The starting design is an 85-residue minibinder that lies against a 2-hydroxyacid dehydrogenase from Actinomycetota.

Target sequence: MEVHGTPTGDQLAGAEVLYVWDHRFADLAAVLRRADRLRWVHAASVGVNRLICPELAERGITLTNSRGVFDVSIAEWVLAATLSFIKGFPRTLALQREHTWQYRTTGRLAGKRAAVVGTGSIGRAIADRLSRLDVQVTLVGRTAGADQTFGAVRGSDDLLSVATDVDMLVAAVPLTAATTGLIDAEVLAALGPAGFVVNIGRGPTVVESELIEALQTGTVAGAALDVFEVEPLPADSPLWSMPNVLVSPHMSGDYVGFEVDMMGVFVDNLRRWLRGDQLHNIVDPDFGYVRG

Starting binder: GKINVFFELLKILVELFEEYILPSGFDYSSFIIVIHPERKKDTIILKIYVQILTKEGKVVYELFFEVDNDSNIEEIKEELIKKIN

Predicted complex (target, then binder):
Amino acid sequence: MEVHGTPTGDQLAGAEVLYVWDHRFADLAAVLRRADRLRWVHAASVGVNRLICPELAERGITLTNSRGVFDVSIAEWVLAATLSFIKGFPRTLALQREHTWQYRTTGRLAGKRAAVVGTGSIGRAIADRLSRLDVQVTLVGRTAGADQTFGAVRGSDDLLSVATDVDMLVAAVPLTAATTGLIDAEVLAALGPAGFVVNIGRGPTVVESELIEALQTGTVAGAALDVFEVEPLPADSPLWSMPNVLVSPHMSGDYVGFEVDMMGVFVDNLRRWLRGDQLHNIVDPDFGYVRG
Amino acid sequence: GKINVFFELLKILVELFEEYILPSGFDYSSFIIVIHPERKKDTIILKIYVQILTKEGKVVYELFFEVDNDSNIEEIKEELIKKIN
């Protein structure tokens, strides 16, 4: 089988538009050096931390992403993981496998307090769903502000104080220098022994070794993790065997049909590009994510 | 709603990837779509080059085709299926 179709030579050299599917793509800068006429890069993923490079800004190349495609699925994943923890499903499933009929009481989500760290479309979708289940939600953003729906937005420099006042933390931020290690041992201790941590953003937002220790010592009650410092999660990680931890393989956004919907975002932007219209989902090069 | 020729083509590429390439067991990580638009009088021709890559950056498949407003999407789909099979 021969599927080569390069009728005019090095197609990267003449390219104006680049679509990148792989959130794990390691070196966009190398591609950009070969694609000297490139004006627009579209990322299929929402998180673009591995694509940000100085060459984009230096050459005035527009970067867009698939913001909006995954919001509902991720929010549903967070609800499912949270309710699973509160209703004790991991223990119930273990008892079921043992054929053990053991009565227990469990918690309720209604009336809990949650901090959602991330004010983008994903964080807001999570906050919206939690609030509809009678959770008191505090949004945490890069800087303090106000939200029409959720009231005061707390700045990330206030996260320690916020953690003292909530039952759960949800990390839904892009990975930047400012968000690396944002949830550390002090934040986990402030969250406390009844606290629950959810991470659907990027692994390094939470200091993983400190989370492991907090889980082992009962400093926090549990975690639901879709992302990790190293992916795939190494087989020797203690996280695999902790009964109070849900380990998920970076799939919280991936629903049946998501690939077509991601392509739809790109195609809509391609139509805009060809007409000379402004693109949607433009990533701010200073922040590394779509603002607004 | 109106169906855009370009949207149908890109949807076809995703379907071909899922149906033929994922089951092959490659540890694949990306496809790259490179587009060179060429404007002529009353139409735009898109020269489209697709690479499907492993995580190590090895090219597994390369596809080249051109489309315009008058292109027959079903003919392009049939041709792509033949090239992949």
């Amino acid at each position: 089988m021969e599927v080569h179709g390069t009728p005019t030579g090095d197609q990267l050299a003449g390219a104006e538009v680049l679509y990148v599917w792989d959130h794990r793509f390691a070196d966009l800068a190398a591609v950009l050096r070969r694609a000297d006429r490139l004006r627009w890069v579209h990322a299929a993923s929402v998180g673009v931390n591995r694509l940000i490079c100085p060459e984009l800004a230096e050459r005035g190349i527009t970067l867009t992403n698939s913001r909006g495609v995954f919001d509902v699925s991720i929010a549903e994943w967070v609800l499912a993981a949270t309710l699973s923890f509160i209703k004790g499903f991991p223990r119930t499933l273990a008892l079921q496998r043992e054929h053990t009929w053991q009565y227990r009481t469990t918690g309720r989500l209604a009336g809990k307090r949650a901090a959602v760290v991330g004010t983008g479309s994903i964080g807001r979708a999570i906050a919206d769903r939690l609030s509809r289940l009678d959770v008191q939600v505090t949004l945490v953003g890069r800087t303090a502000g106000a939200d029409q729906t959720f009231g005061a937005v707390r700045g990330s420099d206030d996260l320690l104080s916020v953690a003292t006042d909530v039952d759960m933390l949800v990390a839904a931020v892009p990975l930047t220098a400012a968000t690396t290690g944002l949830i550390d041992a002090e934040v986990l201790a402030a969250l406390g022994p009844a606290g629950f941590v959810v991470n659907i953003g990027r692994g390094p937002t939470v200091v993983e070794s400190e989370l492991i220790e907090a889980l082992q010592t009962g400093t926090v009650a549990g975690a639901a993790l879709d992302v990790f410092e190293v992916e795939p999660l190494p087989a020797d990680s203690p996280l695999w065997s902790m009964p109070n931890v849900l380990v998920s393989p970076h799939m919280s956004g991936d629903y049946v049909g998501f690939e077509v919907d991601m392509m739809g975002v790109f195609v809509d932007n391609l139509r805009r590009w060809l007409r000379g219209d402004q693109l949607h989902n433009i990533v701010d090069p200073d922040f590394g994510y779509v603002r607004g | 709603g109106k169906i855009n020729v370009f949207f149908e083509l890109l949807k076809i590429l995703v379907e071909l990837f899922e149906e033929y390439i994922l089951p092959s067991g490659f540890d694949y990580s990306s496809f790259i779509i490179v587009i060179h638009p060429e404007r002529k009088k009353d139409t735009i021709i898109l020269k489209i080059y697709v690479q499907i890559l492993t995580k190590e950056g090895k090219v597994v498949y390369e596809l080249f085709f051109e489309v315009d407003n008058d292109s027959n999407i079903e003919e392009i789909k049939e041709e792509l299926i033949k090239k992949i099979n």

All structures and binding effects here are computed, not measured.

The binder's first strand pairs with a target strand, I33 making backbone hydrogen bonds with target Y19, and I35 with target E16 and V17. Alongside, its first helix rests F6, F7, L10 and V14 on a largely hydrophobic target helix running from E259 to L274. Each candidate mutates the reference, the best design so far, and is compared with it.

## Candidate 1: I35W

Introducing I35W leaves predicted affinity about the same. In the first strand, isoleucine packs on target F266 and L270. Tryptophan packs on target V17 and L270 instead, and keeps the backbone hydrogen bond to E16 but loses the one to V17. The binder shifts, apparently accommodating the larger ring without profiting from it.

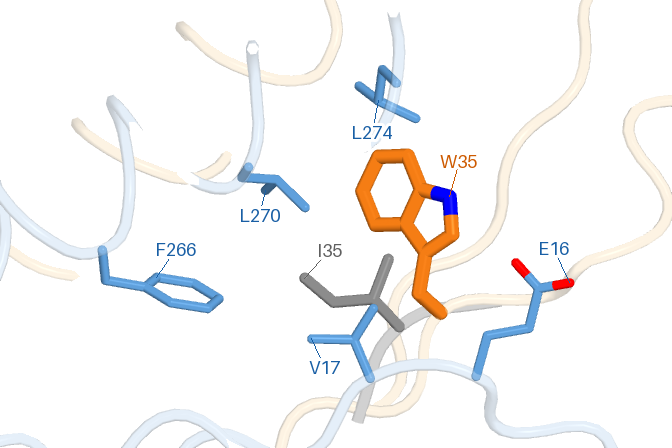
I35W with target E16, V17, F266, L270 and L274; the old side chain is gray, the new one orange and the target's residues blue. Here and below, any dashes link polar atoms that lie close in one sampled model; the text goes by what most predictions agree on, which may be fewer bonds.

## Candidate 2: S29K+P37I

S29K+P37I makes the binder much stickier in the prediction. Loop residue 29 trades a hydrogen bond to target D22 for a backbone one to target W21. In the first strand, proline 37 packs on target E16, while isoleucine also reaches target L274. Isoleucine suits both a strand and a hydrophobic neighbor, though this pair alone cannot show which mutation matters. Both enter the reference.

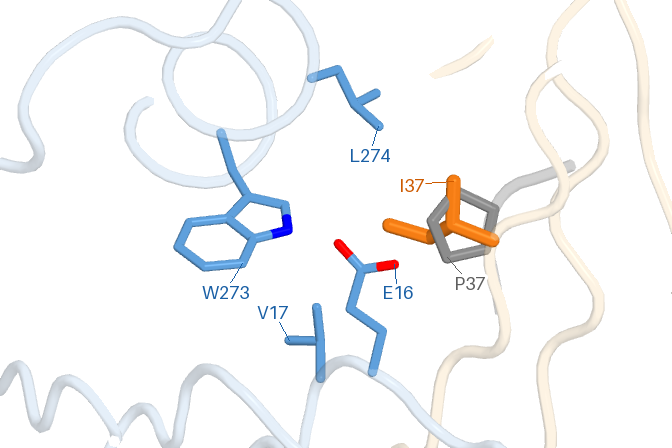
P37I with target E16, V17, W273 and L274.

## Candidate 3: I33R+Y49Q

The predicted affinity of I33R+Y49Q comes out far behind the reference. Binder I33 pairs with and packs on target Y19, and Y49, in the second strand, packs on target Q11. The variant has no reliable pose, so its contacts cannot be read. Losing hydrophobic surface is a plausible cause, but neither mutation can be singled out.

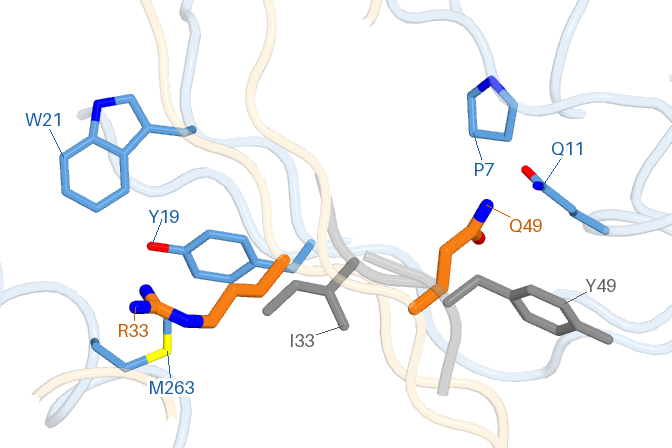
I33R+Y49Q laid onto the earlier pose, with target P7, Q11, Y19, W21 and M263.

## Candidate 4: K29S

For K29S, the calculation gives essentially unaltered binding. The restored serine loses the backbone hydrogen bond to target W21 and only grazes target D22, while the pose shifts and binder I32 picks up target L18 and V20. This variant is the starting design with P37I alone, so that mutation appears to account for the earlier gain.

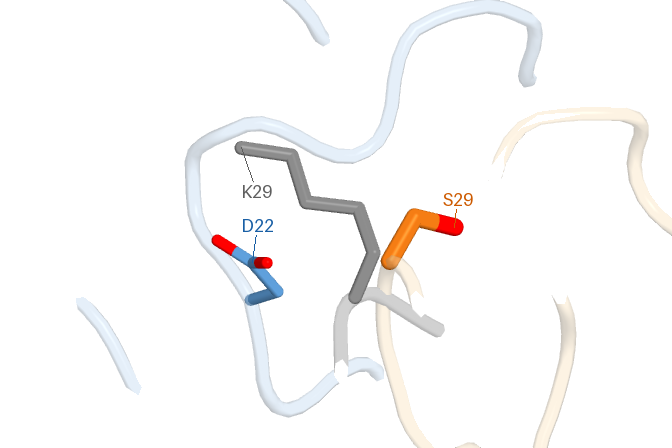
K29S near target D22, with the old binder laid onto the new pose.

## Candidate 5: R39M

Introducing R39M sharply lowers predicted affinity. In the reference, this first-strand arginine forms a salt bridge with target E16, despite lying near the target's own R39. Methionine makes no lasting contact, and the binder moves. The salt bridge seems to be worth more than the nearby repulsion costs.

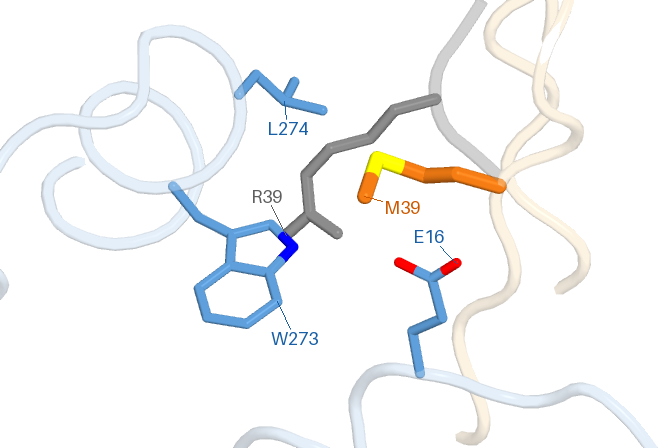
R39M with target E16, W273 and L274, the old binder laid onto the new pose.

## Candidate 6: G57S

G57S leaves the modelled binder no more or less sticky. Glycine and serine alike, in the third strand, only brush target H4 and G5, and binder I32 loses its packing on target F25. A small polar group seems to have little to offer at this fringe.

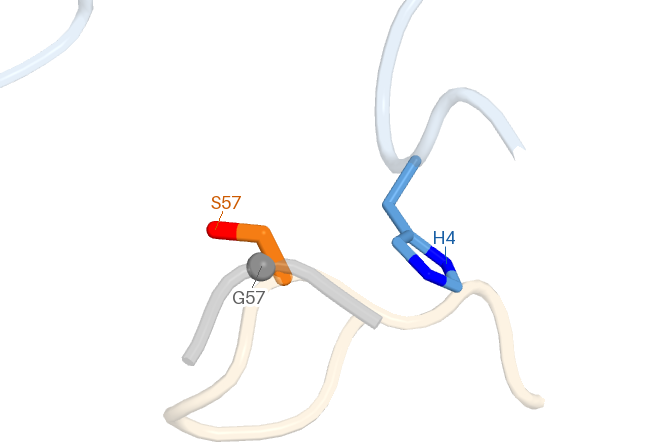
G57S beside target H4.

## Candidate 7: G57N

The computed affinity of G57N comes out even with the reference. Where glycine skims target H4 and G5, asparagine makes a backbone hydrogen bond with G5. Such an exposed bond may merely replace one to water.

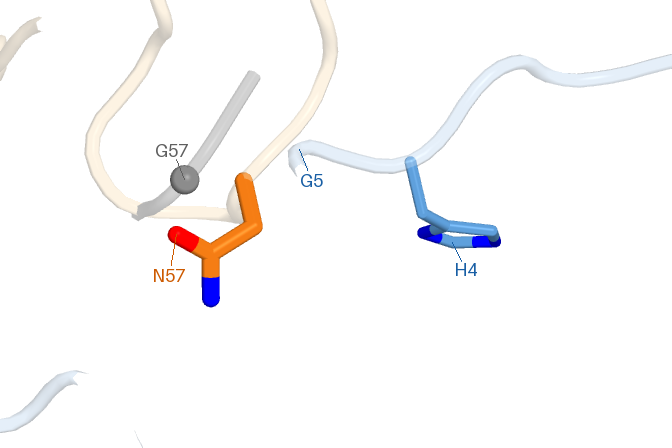
G57N with target H4 and G5.

## Candidate 8: I33K

The prediction for I33K is much weaker binding. Lysine forms a salt bridge with target D22 but gives up isoleucine's backbone pairing and packing with target Y19. The pose shifts, and binder L10 leaves target F266 and V267. A charge pair appears a poor substitute for a hydrophobic residue in the paired strand, which also fits the result with I33R+Y49Q.

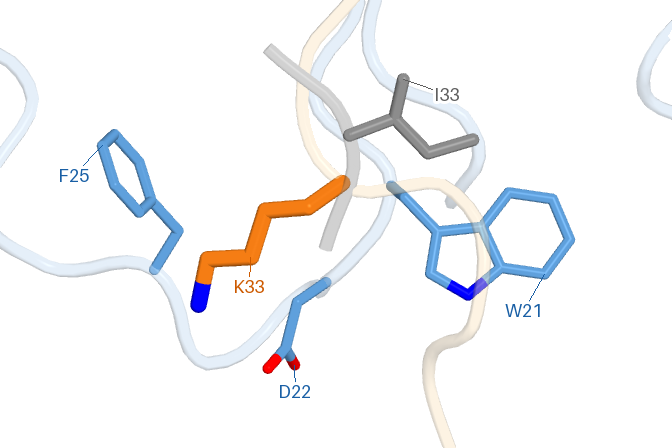
I33K with target W21, D22 and F25, the old binder laid onto the new pose.

## Candidate 9: R39L

Introducing R39L greatly reduces expected affinity. Leucine cannot replace the arginine's salt bridge to target E16, and no dependable pose emerges. Methionine and leucine both fare badly here, suggesting that the positive charge matters.

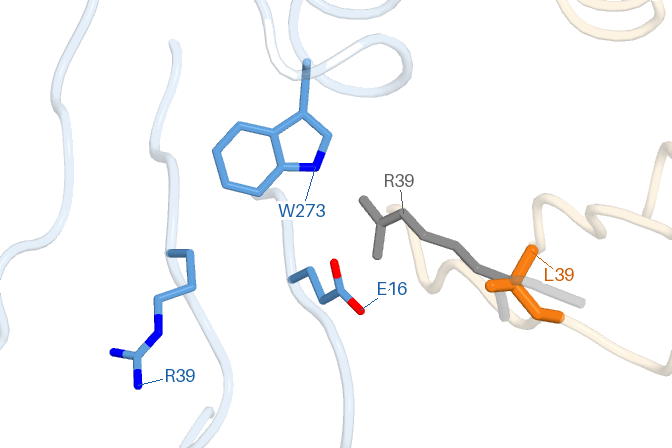
R39L with target E16, R39 and W273.

## Candidate 10: L22N

L22N leaves predicted stickiness about where it was. Leucine, in the first helix, hardly reaches target E259, and asparagine holds no contact. The pose shifts, with binder N4 gaining a hydrogen bond to target R271 as F7 loses its packing there. These exchanges may roughly cancel.

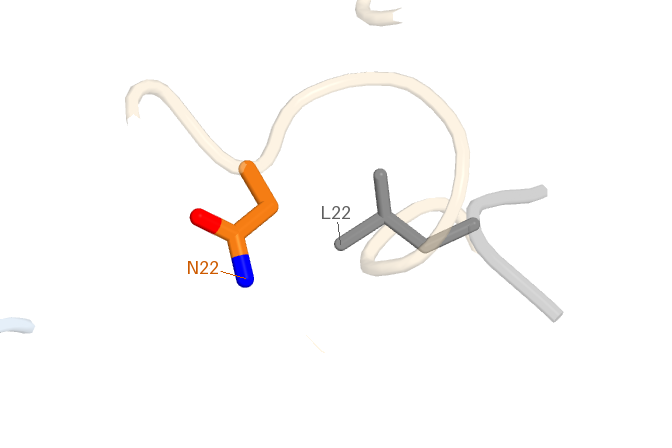
L22N, with the old binder laid onto the new pose and no target residue close enough to draw.

## Candidate 11: Q51N

The predicted affinity of Q51N comes out ahead of the reference. In the second strand, glutamine only skirts target G5, T6, P7 and Q11. Asparagine packs on T6 and hydrogen-bonds to Q11. Binder V34 and V59 also gain packing on target Q11 and T6, respectively, although F31 loses target Y19. The shorter amide probably lets this edge sit closer, and Q51N joins the reference.

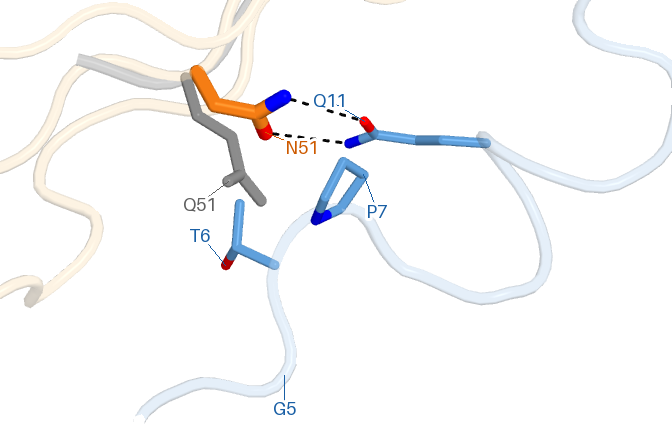
Q51N with target G5, T6, P7 and Q11.

## Candidate 12: K29S+K58Y

For K29S+K58Y, computed binding is about unchanged. Lysine 29, by now barely reaching target W21 and E259, gives way to a serine that packs on target D22. In the third strand, lysine 58 has no stable contact, whereas tyrosine packs on target H4 and G5 and hydrogen-bonds to the G5 backbone. The pose shifts and binder S30 loses its hold on target D22, perhaps offsetting the gains.

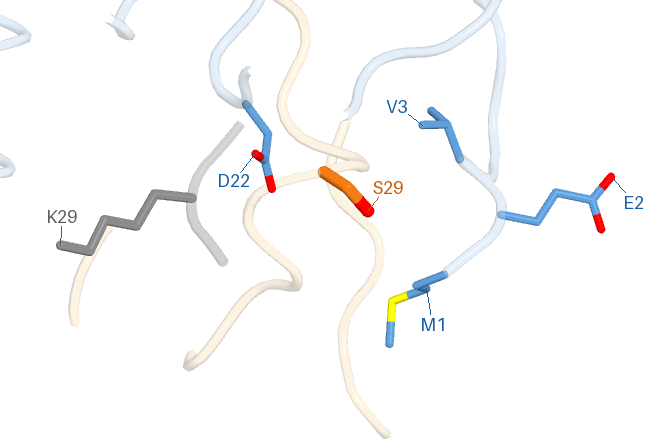
K29S with target M1, E2, V3 and D22, the old binder laid onto the new pose.

## Candidate 13: L13V+V34A

Introducing L13V+V34A lowers predicted affinity. Helix position 13 has no consistent target contact with either residue. In the first strand, valine 34 packs on target P7 and Q11, while alanine makes only glancing contacts, and binder N51 and V59 lose target T6. Reduced packing could explain the drop, but valine is also a poorer helix former than leucine, so either mutation may contribute.

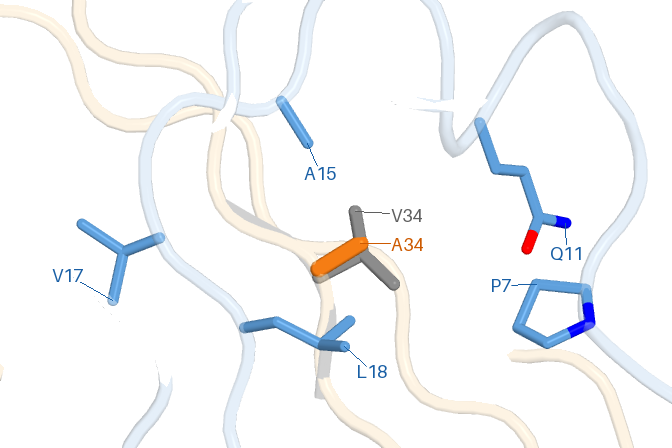
V34A with target P7, Q11, A15, V17 and L18.

## Candidate 14: I44T

I44T renders the modelled binder far less sticky. This second-strand isoleucine only just meets target L274, yet with threonine no convincing pose is found. So light a contact does not explain the loss; the isoleucine may support the binder's own hydrophobic core.

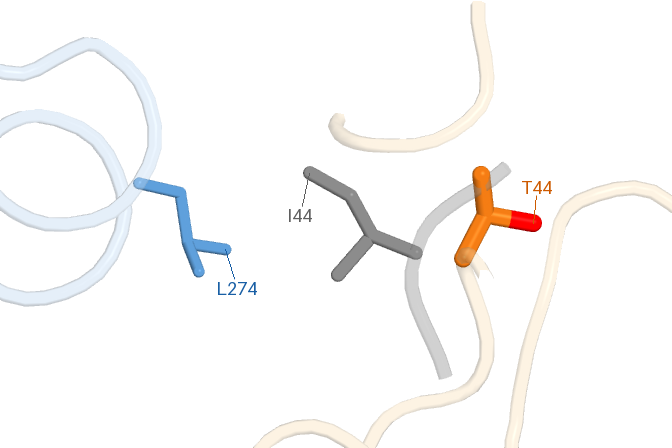
I44T laid onto the earlier pose, beside target L274.

## Candidate 15: N72Y

The expected affinity of N72Y falls behind the reference. Neither residue at this loop position stays in touch with the target. Elsewhere, binder F6 gains target F266 and L270, while F7, V14 and N51 lose packing. Any effect is presumably indirect, and the contacts leave its cause unclear.

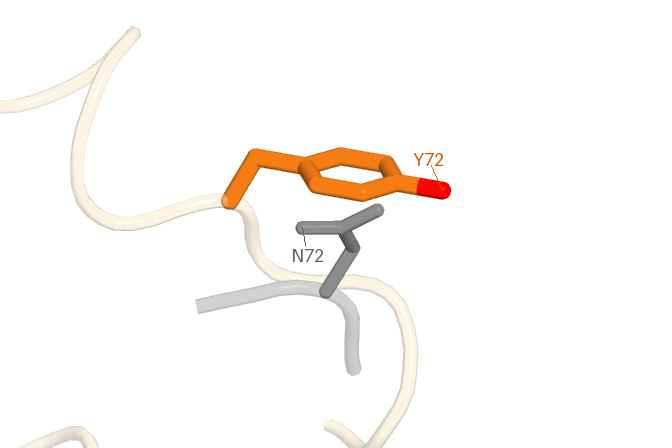
N72Y, with no target residue close enough to draw.

## Candidate 16: K58Y

For K58Y alone, the prediction is tighter binding. Lysine has no lasting contact, and tyrosine only lightly touches target T6 and P7. The pose shifts, however, bringing binder F6 onto target V267 and R271 and L9 onto V267, while F7, S30 and N51 give up contacts. The benefit may come from this reseating of the helix. It does not appear alongside K29S, so it seems to depend on context. K58Y is carried forward.

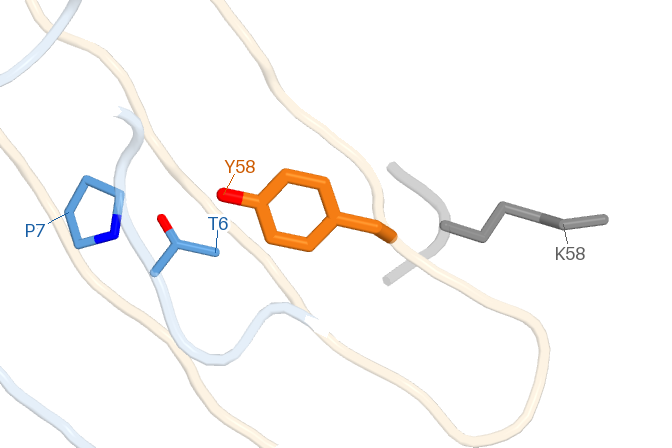
K58Y with target T6 and P7, the old binder laid onto the new pose.

## What this target wants

The best design is S29K+P37I+Q51N+K58Y, predicted to bind far better than the start, with a confidently modelled interface.

Final binder: GKINVFFELLKILVELFEEYILPSGFDYKSFIIVIHIERKKDTIILKIYVNILTKEGYVVYELFFEVDNDSNIEEIKEELIKKIN

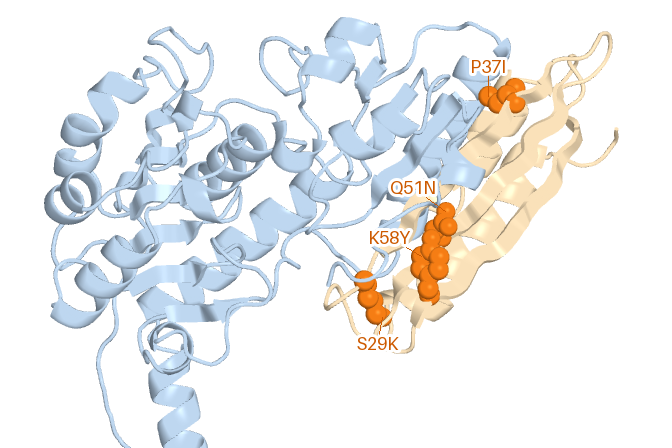
The final complex, with the target pale blue, the binder pale orange and side chains that differ from the start as orange spheres.

The predictions favor a hydrophobic binder strand paired with the target's strand from E16 to W21. Binder F31, I33 and I35 supply backbone hydrogen bonds and packing, and I37 extends the surface to target L274. Just beyond, R39 supplies a positive charge for target E16.

Beside that strand, the best model lays binder F6, L9, L10, L13, V14 and F17 along the target helix, covering M263, V267 and their neighbors with nonpolar side chains. At the other edge, near target P7 and Q11, the predictions favor a short amide at binder position 51 and tyrosine at 58, with K29 and V34 retained.

They argue against a positive charge at binder position 33, a hydrophobic replacement for R39, threonine at 44, tyrosine at 72 and the pair L13V+V34A. Extra bulk at 35 and small polar residues at 22 or 57 bring no predicted gain, and a new hydrogen bond or salt bridge is no help if it costs the strand pairing.